# Designing a minibinder against a metallo-hydrolase from Jeotgalibaca porci

The target is an MBL fold metallo-hydrolase from Jeotgalibaca porci, or possibly one domain of it. The site spans several β-strands, largely lined with hydrophobic side chains, and neighbouring loops.

Target sequence: PFRISFLKTLHPVPCYALEIIEITTGKKLVFTADSGYLADFVSFSKDADVLLADTNFFQGQEGHKVHMTSYEVGNIAKEAKVQKLILTHLPPSGEWEKLLEEAKEAAGDVVVQLAEKDLQIII

Starting binder, 90 residues: SRASRFLDSLKEVMKSLVRSYEKNGKNDAEAEEIVYAAIRSLYQLLKAIRLFLSSKEEVDELLEMMEEYTEEYGEKNGYGDPIPAELYDR

Computed backbone of the complex, before any changes:
Amino acid sequence: PFRISFLKTLHPVPCYALEIIEITTGKKLVFTADSGYLADFVSFSKDADVLLADTNFFQGQEGHKVHMTSYEVGNIAKEAKVQKLILTHLPPSGEWEKLLEEAKEAAGDVVVQLAEKDLQIII
Amino acid sequence: SRASRFLDSLKEVMKSLVRSYEKNGKNDAEAEEIVYAAIRSLYQLLKAIRLFLSSKEEVDELLEMMEEYTEEYGEKNGYGDPIPAELYDR
């Protein structure tokens, strides 16, 4: 069985981030959904095994009210001490290697991956 | 299987949200908004992880139910399509 909890995000339409915990193992996945930065993401994501985070912007556009930057999601991952950060909702312009490098710099020792074809998510 | 247990749990959560909407949401705009947004987020997550799930038919049925529900609510409240295909990789 799984427990699912919700956190209202910063977005122009109603949107909730998800905390999913497998009861038998205690494994935790967090999905930010569409959101700008919220400090509450740190506590919501604490010790998550996987954080899937809306990363639509490169570093430099912090405080946007619709989506987060590589710096913001990396910092959330570091402060929350997640095991793995997966970047979602990638910039349509491409340059995803740059996005990944920026997120890795902010995330410290946290493993960071793009949501790409080589990604595996174990729930 | 573990994937099957996850899908069963997701179905139960979705049924609970729908029952809550039918019971409380039609009489409370805030509760209706919470149910809509929760289902929309579950839909987005399920689409994001669909590649790693083995039961495509059951996943597709859940996606269709979630899409229909969020589209109906979105039309009533002036929101756009619940999830464009290009947002799938978020």

All structures and changes in binding described here are computed predictions, not measurements. Each variant is compared with the baseline, the best design so far. The first baseline is the starting binder, which has no reliably modelled position on the target.

## 1. Gln44Lys and Arg90Asn

Together, Gln44Lys and Arg90Asn leave predicted binding about the same. In helix 2, the new Lys44 lies against target Phe31 and forms a salt bridge with target Asp34, while Asn90, at the binder's tail, makes no lasting contact. The pairing looks favorable but brings no clear gain, so neither edit is kept.

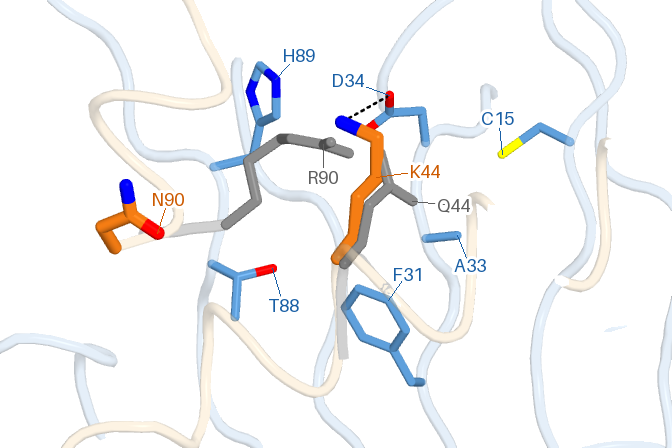
Gln44Lys and Arg90Asn, with target Phe31, Asp34 and His89; in close-ups, old side chains are gray, new ones orange and target residues blue. These views use one predicted model apiece and draw its polar contacts as dashes; the text goes by what most predictions agree on, which may be fewer bonds.

## 2. Phe6Leu

Phe6Leu makes no real difference to predicted binding and is set aside. This helix 1 position stays hydrophobic, but neither version docks reliably, so there are no contacts to compare.

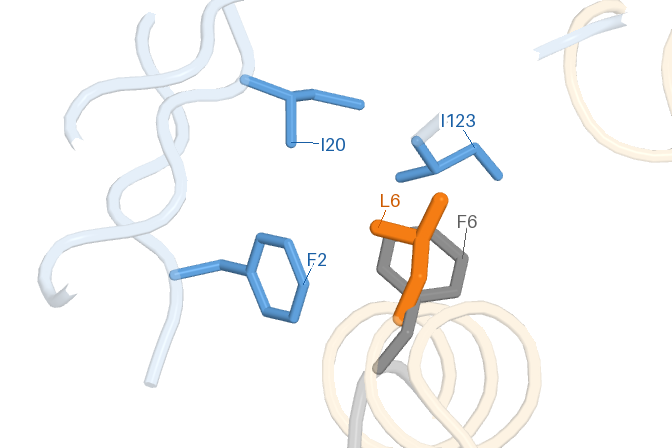
Phe6Leu, with target Phe2, Ile20 and Ile123.

## 3. Ser41Leu and Leu45Tyr

With Ser41Leu and Leu45Tyr, the variant is a poorer predicted binder. Both edits add bulk to helix 2, but without a dependable pose the loss cannot be traced to either. Both are dropped.

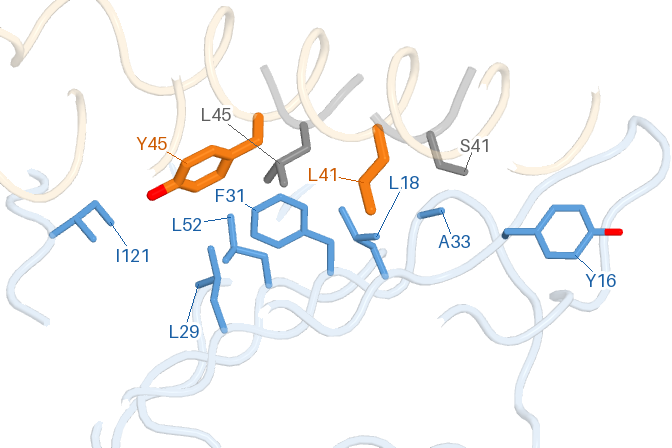
Ser41Leu and Leu45Tyr, with target Tyr16, Leu18 and Phe31.

## 4. Ile34Met and Gln44Lys

The variant carrying Ile34Met and Gln44Lys is predicted to bind more tightly and becomes the baseline. The binder now has a defined pose: Met34, in helix 2, rests on target Phe6 and Tyr16, and Lys44 again meets target Phe31 and Asp34. Flexible methionine may suit these aromatic rings. Variant 1 suggests that Lys44 is not enough, but Met34 is never tested alone, so the credit belongs to the pair.

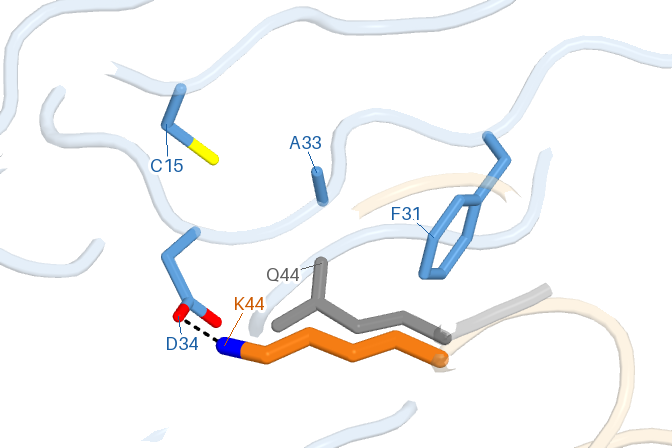
Gln44Lys, with target Cys15, Phe31, Ala33 and Asp34.

## 5. Phe6His and Phe52Tyr

Phe6His with Phe52Tyr weakens predicted binding, and the pair is discarded. In the baseline, binder Phe6 covers target Phe2 and Ile20, and Phe52, in helix 2, touches target Leu119. The variant no longer docks reliably. Both edits bring polar groups to hydrophobic contacts, and either could be responsible.

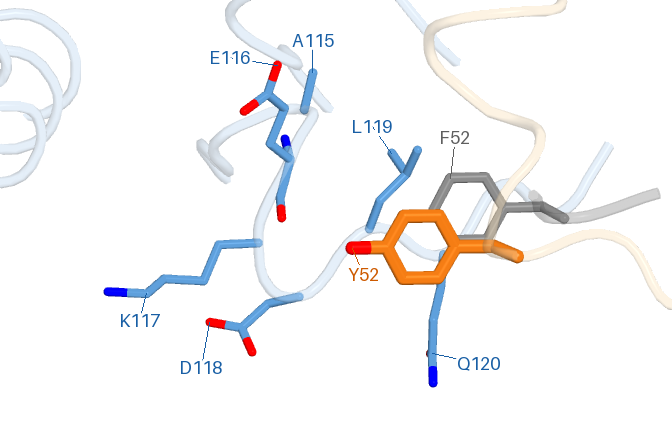
Phe52Tyr, with target Lys117, Asp118 and Leu119.

## 6. Leu45Phe

Predicted binding is essentially unchanged by Leu45Phe. Binder Leu45 contacts target Leu18 and Phe31, and the larger ring also reaches target Ile20 and Leu29. Elsewhere, binder Ser41 gains contact with target Tyr16, and binder Tyr79 with target Val13 and Pro14. More contact need not mean a better design, and leucine stays.

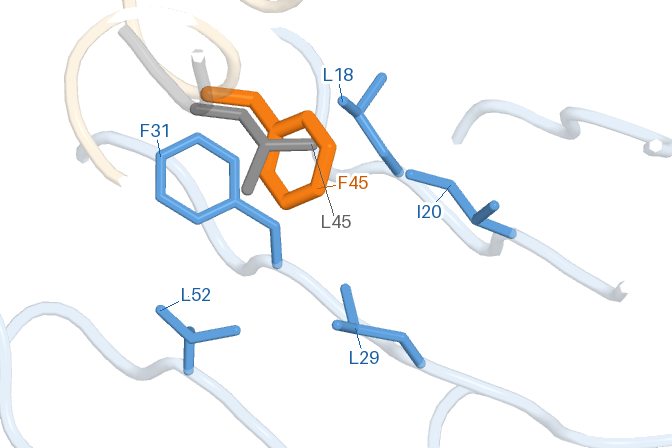
Leu45Phe, with target Leu18, Ile20, Leu29 and Phe31.

## 7. Ala85Ser

Ala85Ser is neutral for predicted binding and is not kept. Neither side chain at this binder loop position makes a persistent contact with the target.

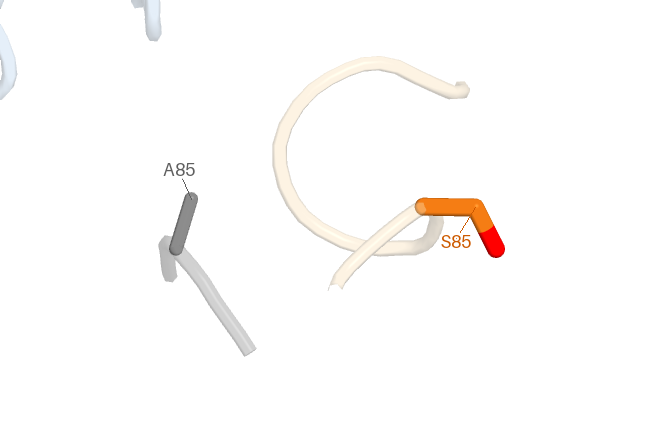
Ala85Ser, with the old binder laid onto the new pose and no target residue near enough to draw.

## 8. Leu17Met and Arg90Thr

Combining Leu17Met and Arg90Thr gives a comparable predicted binder, so the baseline stands. In helix 1, methionine preserves leucine's hydrophobic contact with target Phe6. Binder position 90 has no stable partner before or after.

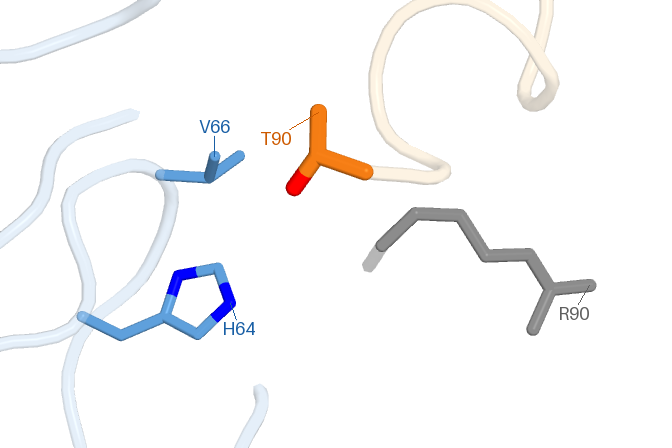
Arg90Thr, with target His64 and Val66.

## 9. Glu33Arg and Asp89Tyr

Glu33Arg and Asp89Tyr yield a variant predicted to bind more weakly, and both are dropped. Binder Glu33, in helix 2, forms a salt bridge with target Lys8 and rests on target Pro14, whereas Asp89, in the tail, only grazes target His89. The variant loses its defined pose. Repulsion between arginine and lysine is a plausible cause, though the edits are not separated.

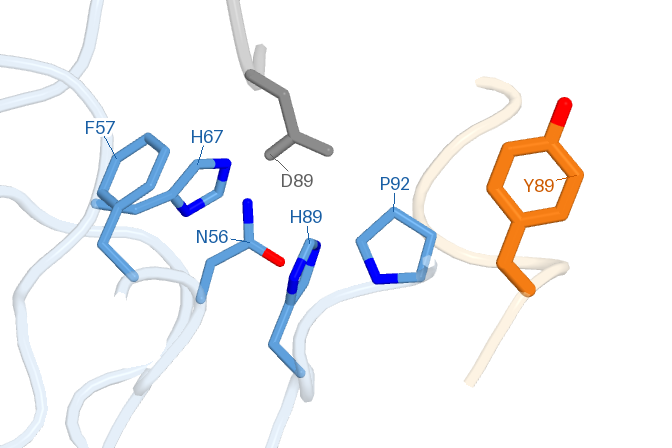
Asp89Tyr, with target Phe57, His67 and His89, the variant laid onto the earlier design's pose.

## 10. Leu17Ala

Leu17Ala makes a poorer predicted binder, so leucine is retained. Binder Leu17 lies against target Phe6, and with alanine the pose becomes uncertain. Since methionine is tolerated, this position probably needs a sizeable hydrophobic side chain, to reach the ring or to support the binder's fold.

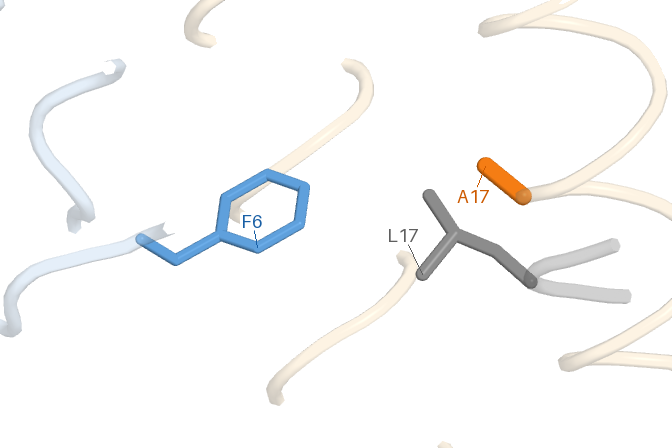
Leu17Ala, with target Phe6.

## 11. Arg2Met and Arg90Tyr

Arg2Met and Arg90Tyr leave predicted binding roughly level and are not adopted. Arg2, in helix 1, forms a salt bridge with target Glu22 and both touches target Ile123 and hydrogen-bonds to its backbone. Methionine merely brushes Ile123, and Tyr90 finds no steady partner. Binder Tyr36 and Tyr79 gain contact with target Pro14, which may offset the loss.

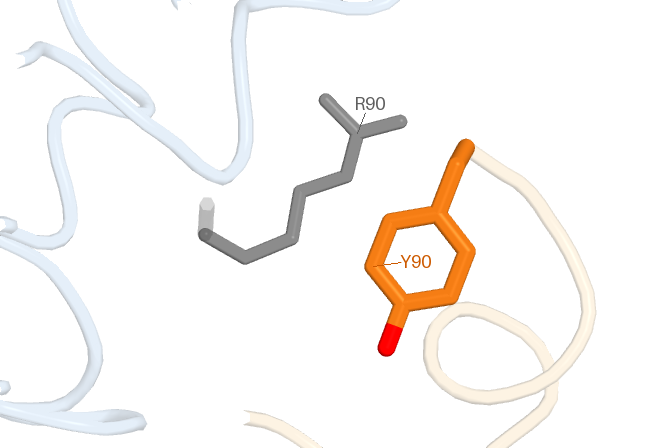
Arg90Tyr, with the old binder laid onto the new pose and no target residue within drawing range.

## 12. Ala37Gly

Ala37Gly is a better predicted binder and becomes the baseline. Ala37, in helix 2, presses on target Pro14, Cys15 and Tyr16, which glycine touches only lightly. Binder Ser9 gains a hydrogen bond to the backbone of target Phe2, binder Val13 reaches target Phe6, and binder Tyr36 reaches target Val13. Glycine usually destabilizes helices, but here removing a methyl group may let the binder settle more closely.

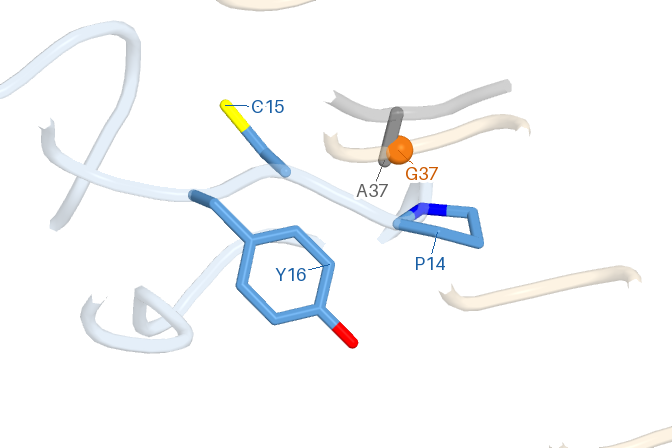
Ala37Gly, with target Pro14, Cys15 and Tyr16.

## 13. Ala38Met

Ala38Met tightens predicted binding and is carried forward. Ala38, in helix 2, contacts target Phe6, while methionine extends to target Tyr16 as well. The longer side chain probably fills space beside the rings, so adjacent binder positions can favor quite different sizes.

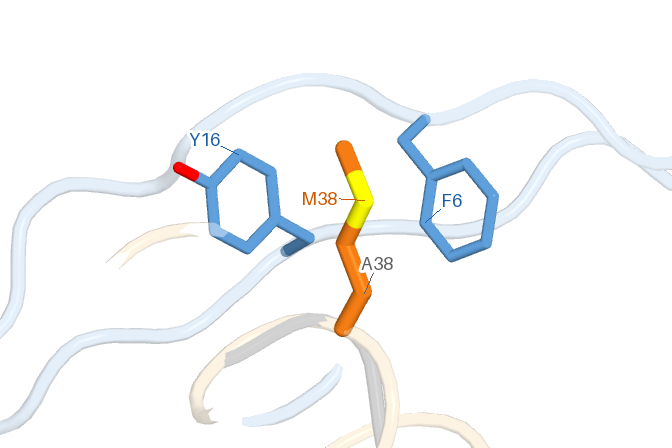
Ala38Met, with target Phe6 and Tyr16.

## 14. Gly37Gln

The Gly37Gln variant is predicted to bind more weakly, and glycine stays. Glutamine packs against target Pro14 and Tyr16, and binder Ser41 gains contact with target Leu18. However, binder Tyr36 leaves target Pro14, and binder Arg40 loses both target Val13 and its salt bridge with target Asp34. As with alanine, a side chain here seems to obstruct the fit of its neighbours.

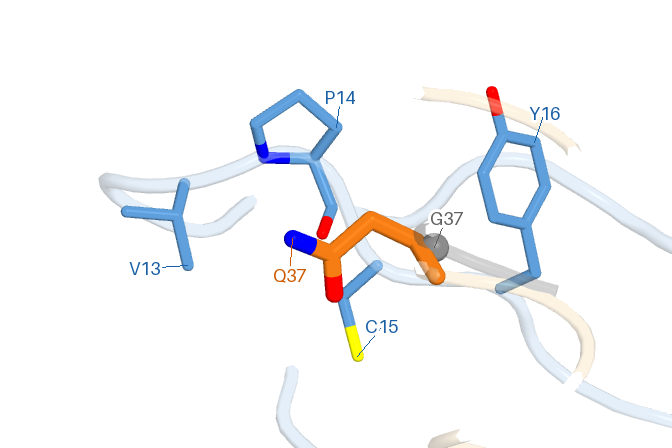
Gly37Gln, with target Val13, Pro14, Cys15 and Tyr16.

## 15. Arg90Ser

With Arg90Ser, predicted binding hardly moves, and the baseline is unchanged. The binder's last residue again has no consistent target contact.

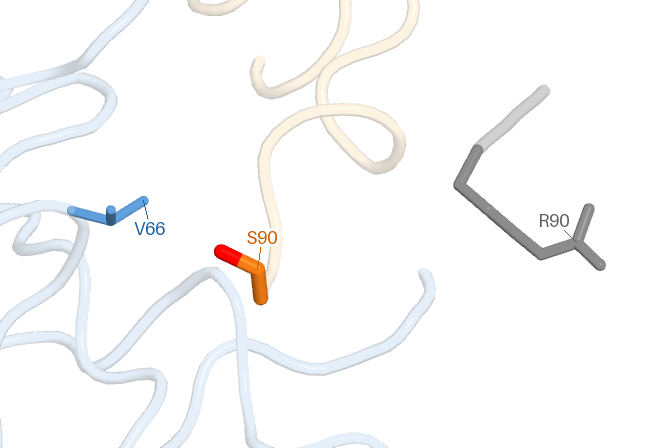
Arg90Ser, with target Val66, the old binder laid onto the new pose.

## 16. Arg2Ile

Arg2Ile is an equivalent predicted binder and is not kept. Binder Arg2 pairs with target Glu22 and touches target Ile123, but also lies near the like-charged target Lys27. Isoleucine trades all this for contact with target Phe2. As in variant 11, the salt bridge appears dispensable.

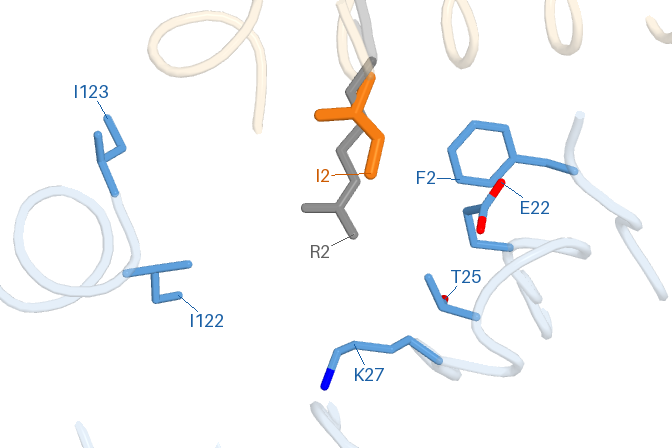
Arg2Ile, with target Phe2, Glu22, Lys27 and Ile123.

## 17. Phe6Leu and Ser41Gly

Phe6Leu with Ser41Gly gives a far better predicted binder, which becomes the baseline. Binder Leu6 keeps phenylalanine's contacts with target Phe2 and Ile20 but not Ile123. In helix 2, Ser41 touches target Tyr16 and hydrogen-bonds to its backbone, whereas Gly41 skims target Cys15, Tyr16, Leu18, Phe31 and Ala33.

Binder Gly37 now forms a backbone-to-backbone hydrogen bond with target Tyr16, suggesting that the helix nestles closer to the strand. Binder Ser9 loses its hydrogen bond, binder Leu45 leaves target Leu18, and binder Arg2 is no longer near target Lys27. Phe6Leu is neutral in variant 2, but that background lacks a reliable pose, so neither edit can take sole credit.

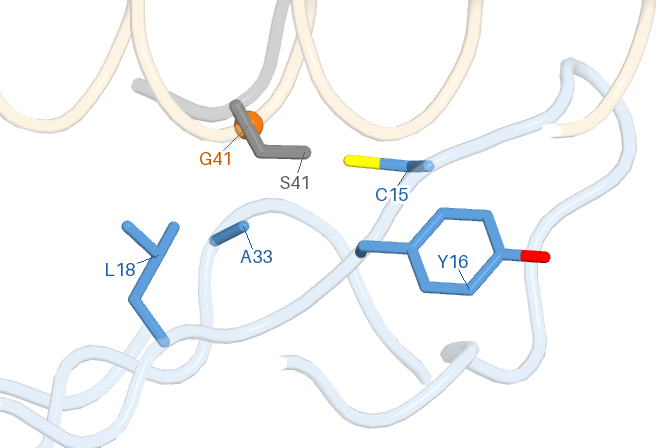
Ser41Gly, with target Cys15, Tyr16, Leu18 and Ala33.

## 18. Ile49Pro

Ile49Pro is predicted to bind far more weakly and is discarded. Proline keeps isoleucine's contact with target Ile121 and adds target Leu52. Binder Leu51 also gains target Leu29 and Ile121, and binder Arg90 meets target Trp96. These contacts do not explain the loss. Proline cannot donate a backbone hydrogen bond and probably distorts helix 2.

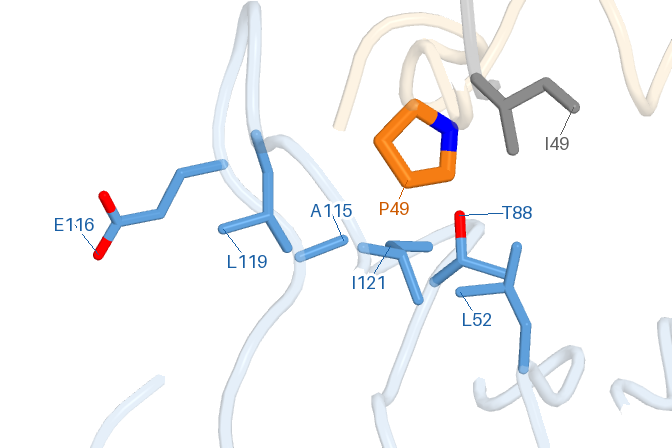
Ile49Pro, with target Leu52, Leu119 and Ile121.

## The final design

The best design is variant 17, carrying Phe6Leu, Ile34Met, Ala37Gly, Ala38Met, Ser41Gly and Gln44Lys. It is a far better predicted binder than the start, with a confidently modelled interface.

Final sequence: SRASRLLDSLKEVMKSLVRSYEKNGKNDAEAEEMVYGMIRGLYKLLKAIRLFLSSKEEVDELLEMMEEYTEEYGEKNGYGDPIPAELYDR

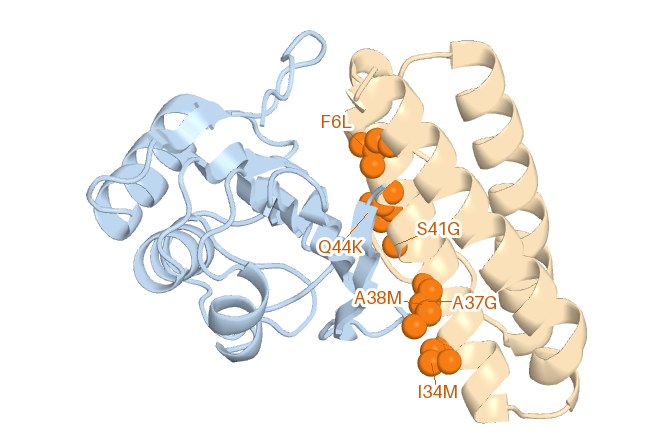
The final complex, with the target pale blue, the binder pale orange and side chains that differ from the start as orange spheres.

## What the target wants from a binder

The predictions favor a binder whose helix 2 lies close to target Pro14, Cys15 and Tyr16. Glycine suits binder position 37 and, tested alongside Leu6, position 41. Methionines at binder positions 34 and 38 meet target Tyr16, with Met38 also covering target Phe6.

Hydrophobic side chains extend this core: binder Leu6 on target Phe2 and Ile20, Val13 on target Ile4 and Phe6, Leu45 on target Phe31, and Ile49 and Phe52 on target Ile121. Binder Tyr36 and Tyr79 cover target Val13 and Pro14, and binder position 17 favors leucine or methionine.

Complementary charges complete the modelled interface, with binder Glu33 facing target Lys8, and binder Arg40 and Lys44 facing target Asp34. Binder positions 2, 85 and 90 tolerate the substitutions tried.

The predictions argue against a side chain at binder position 37, alanine at 17 and, most strongly, proline at 49. Paired edits also suggest caution with bulk at 41, polar rings at 6 and 52, and charge reversal at 33.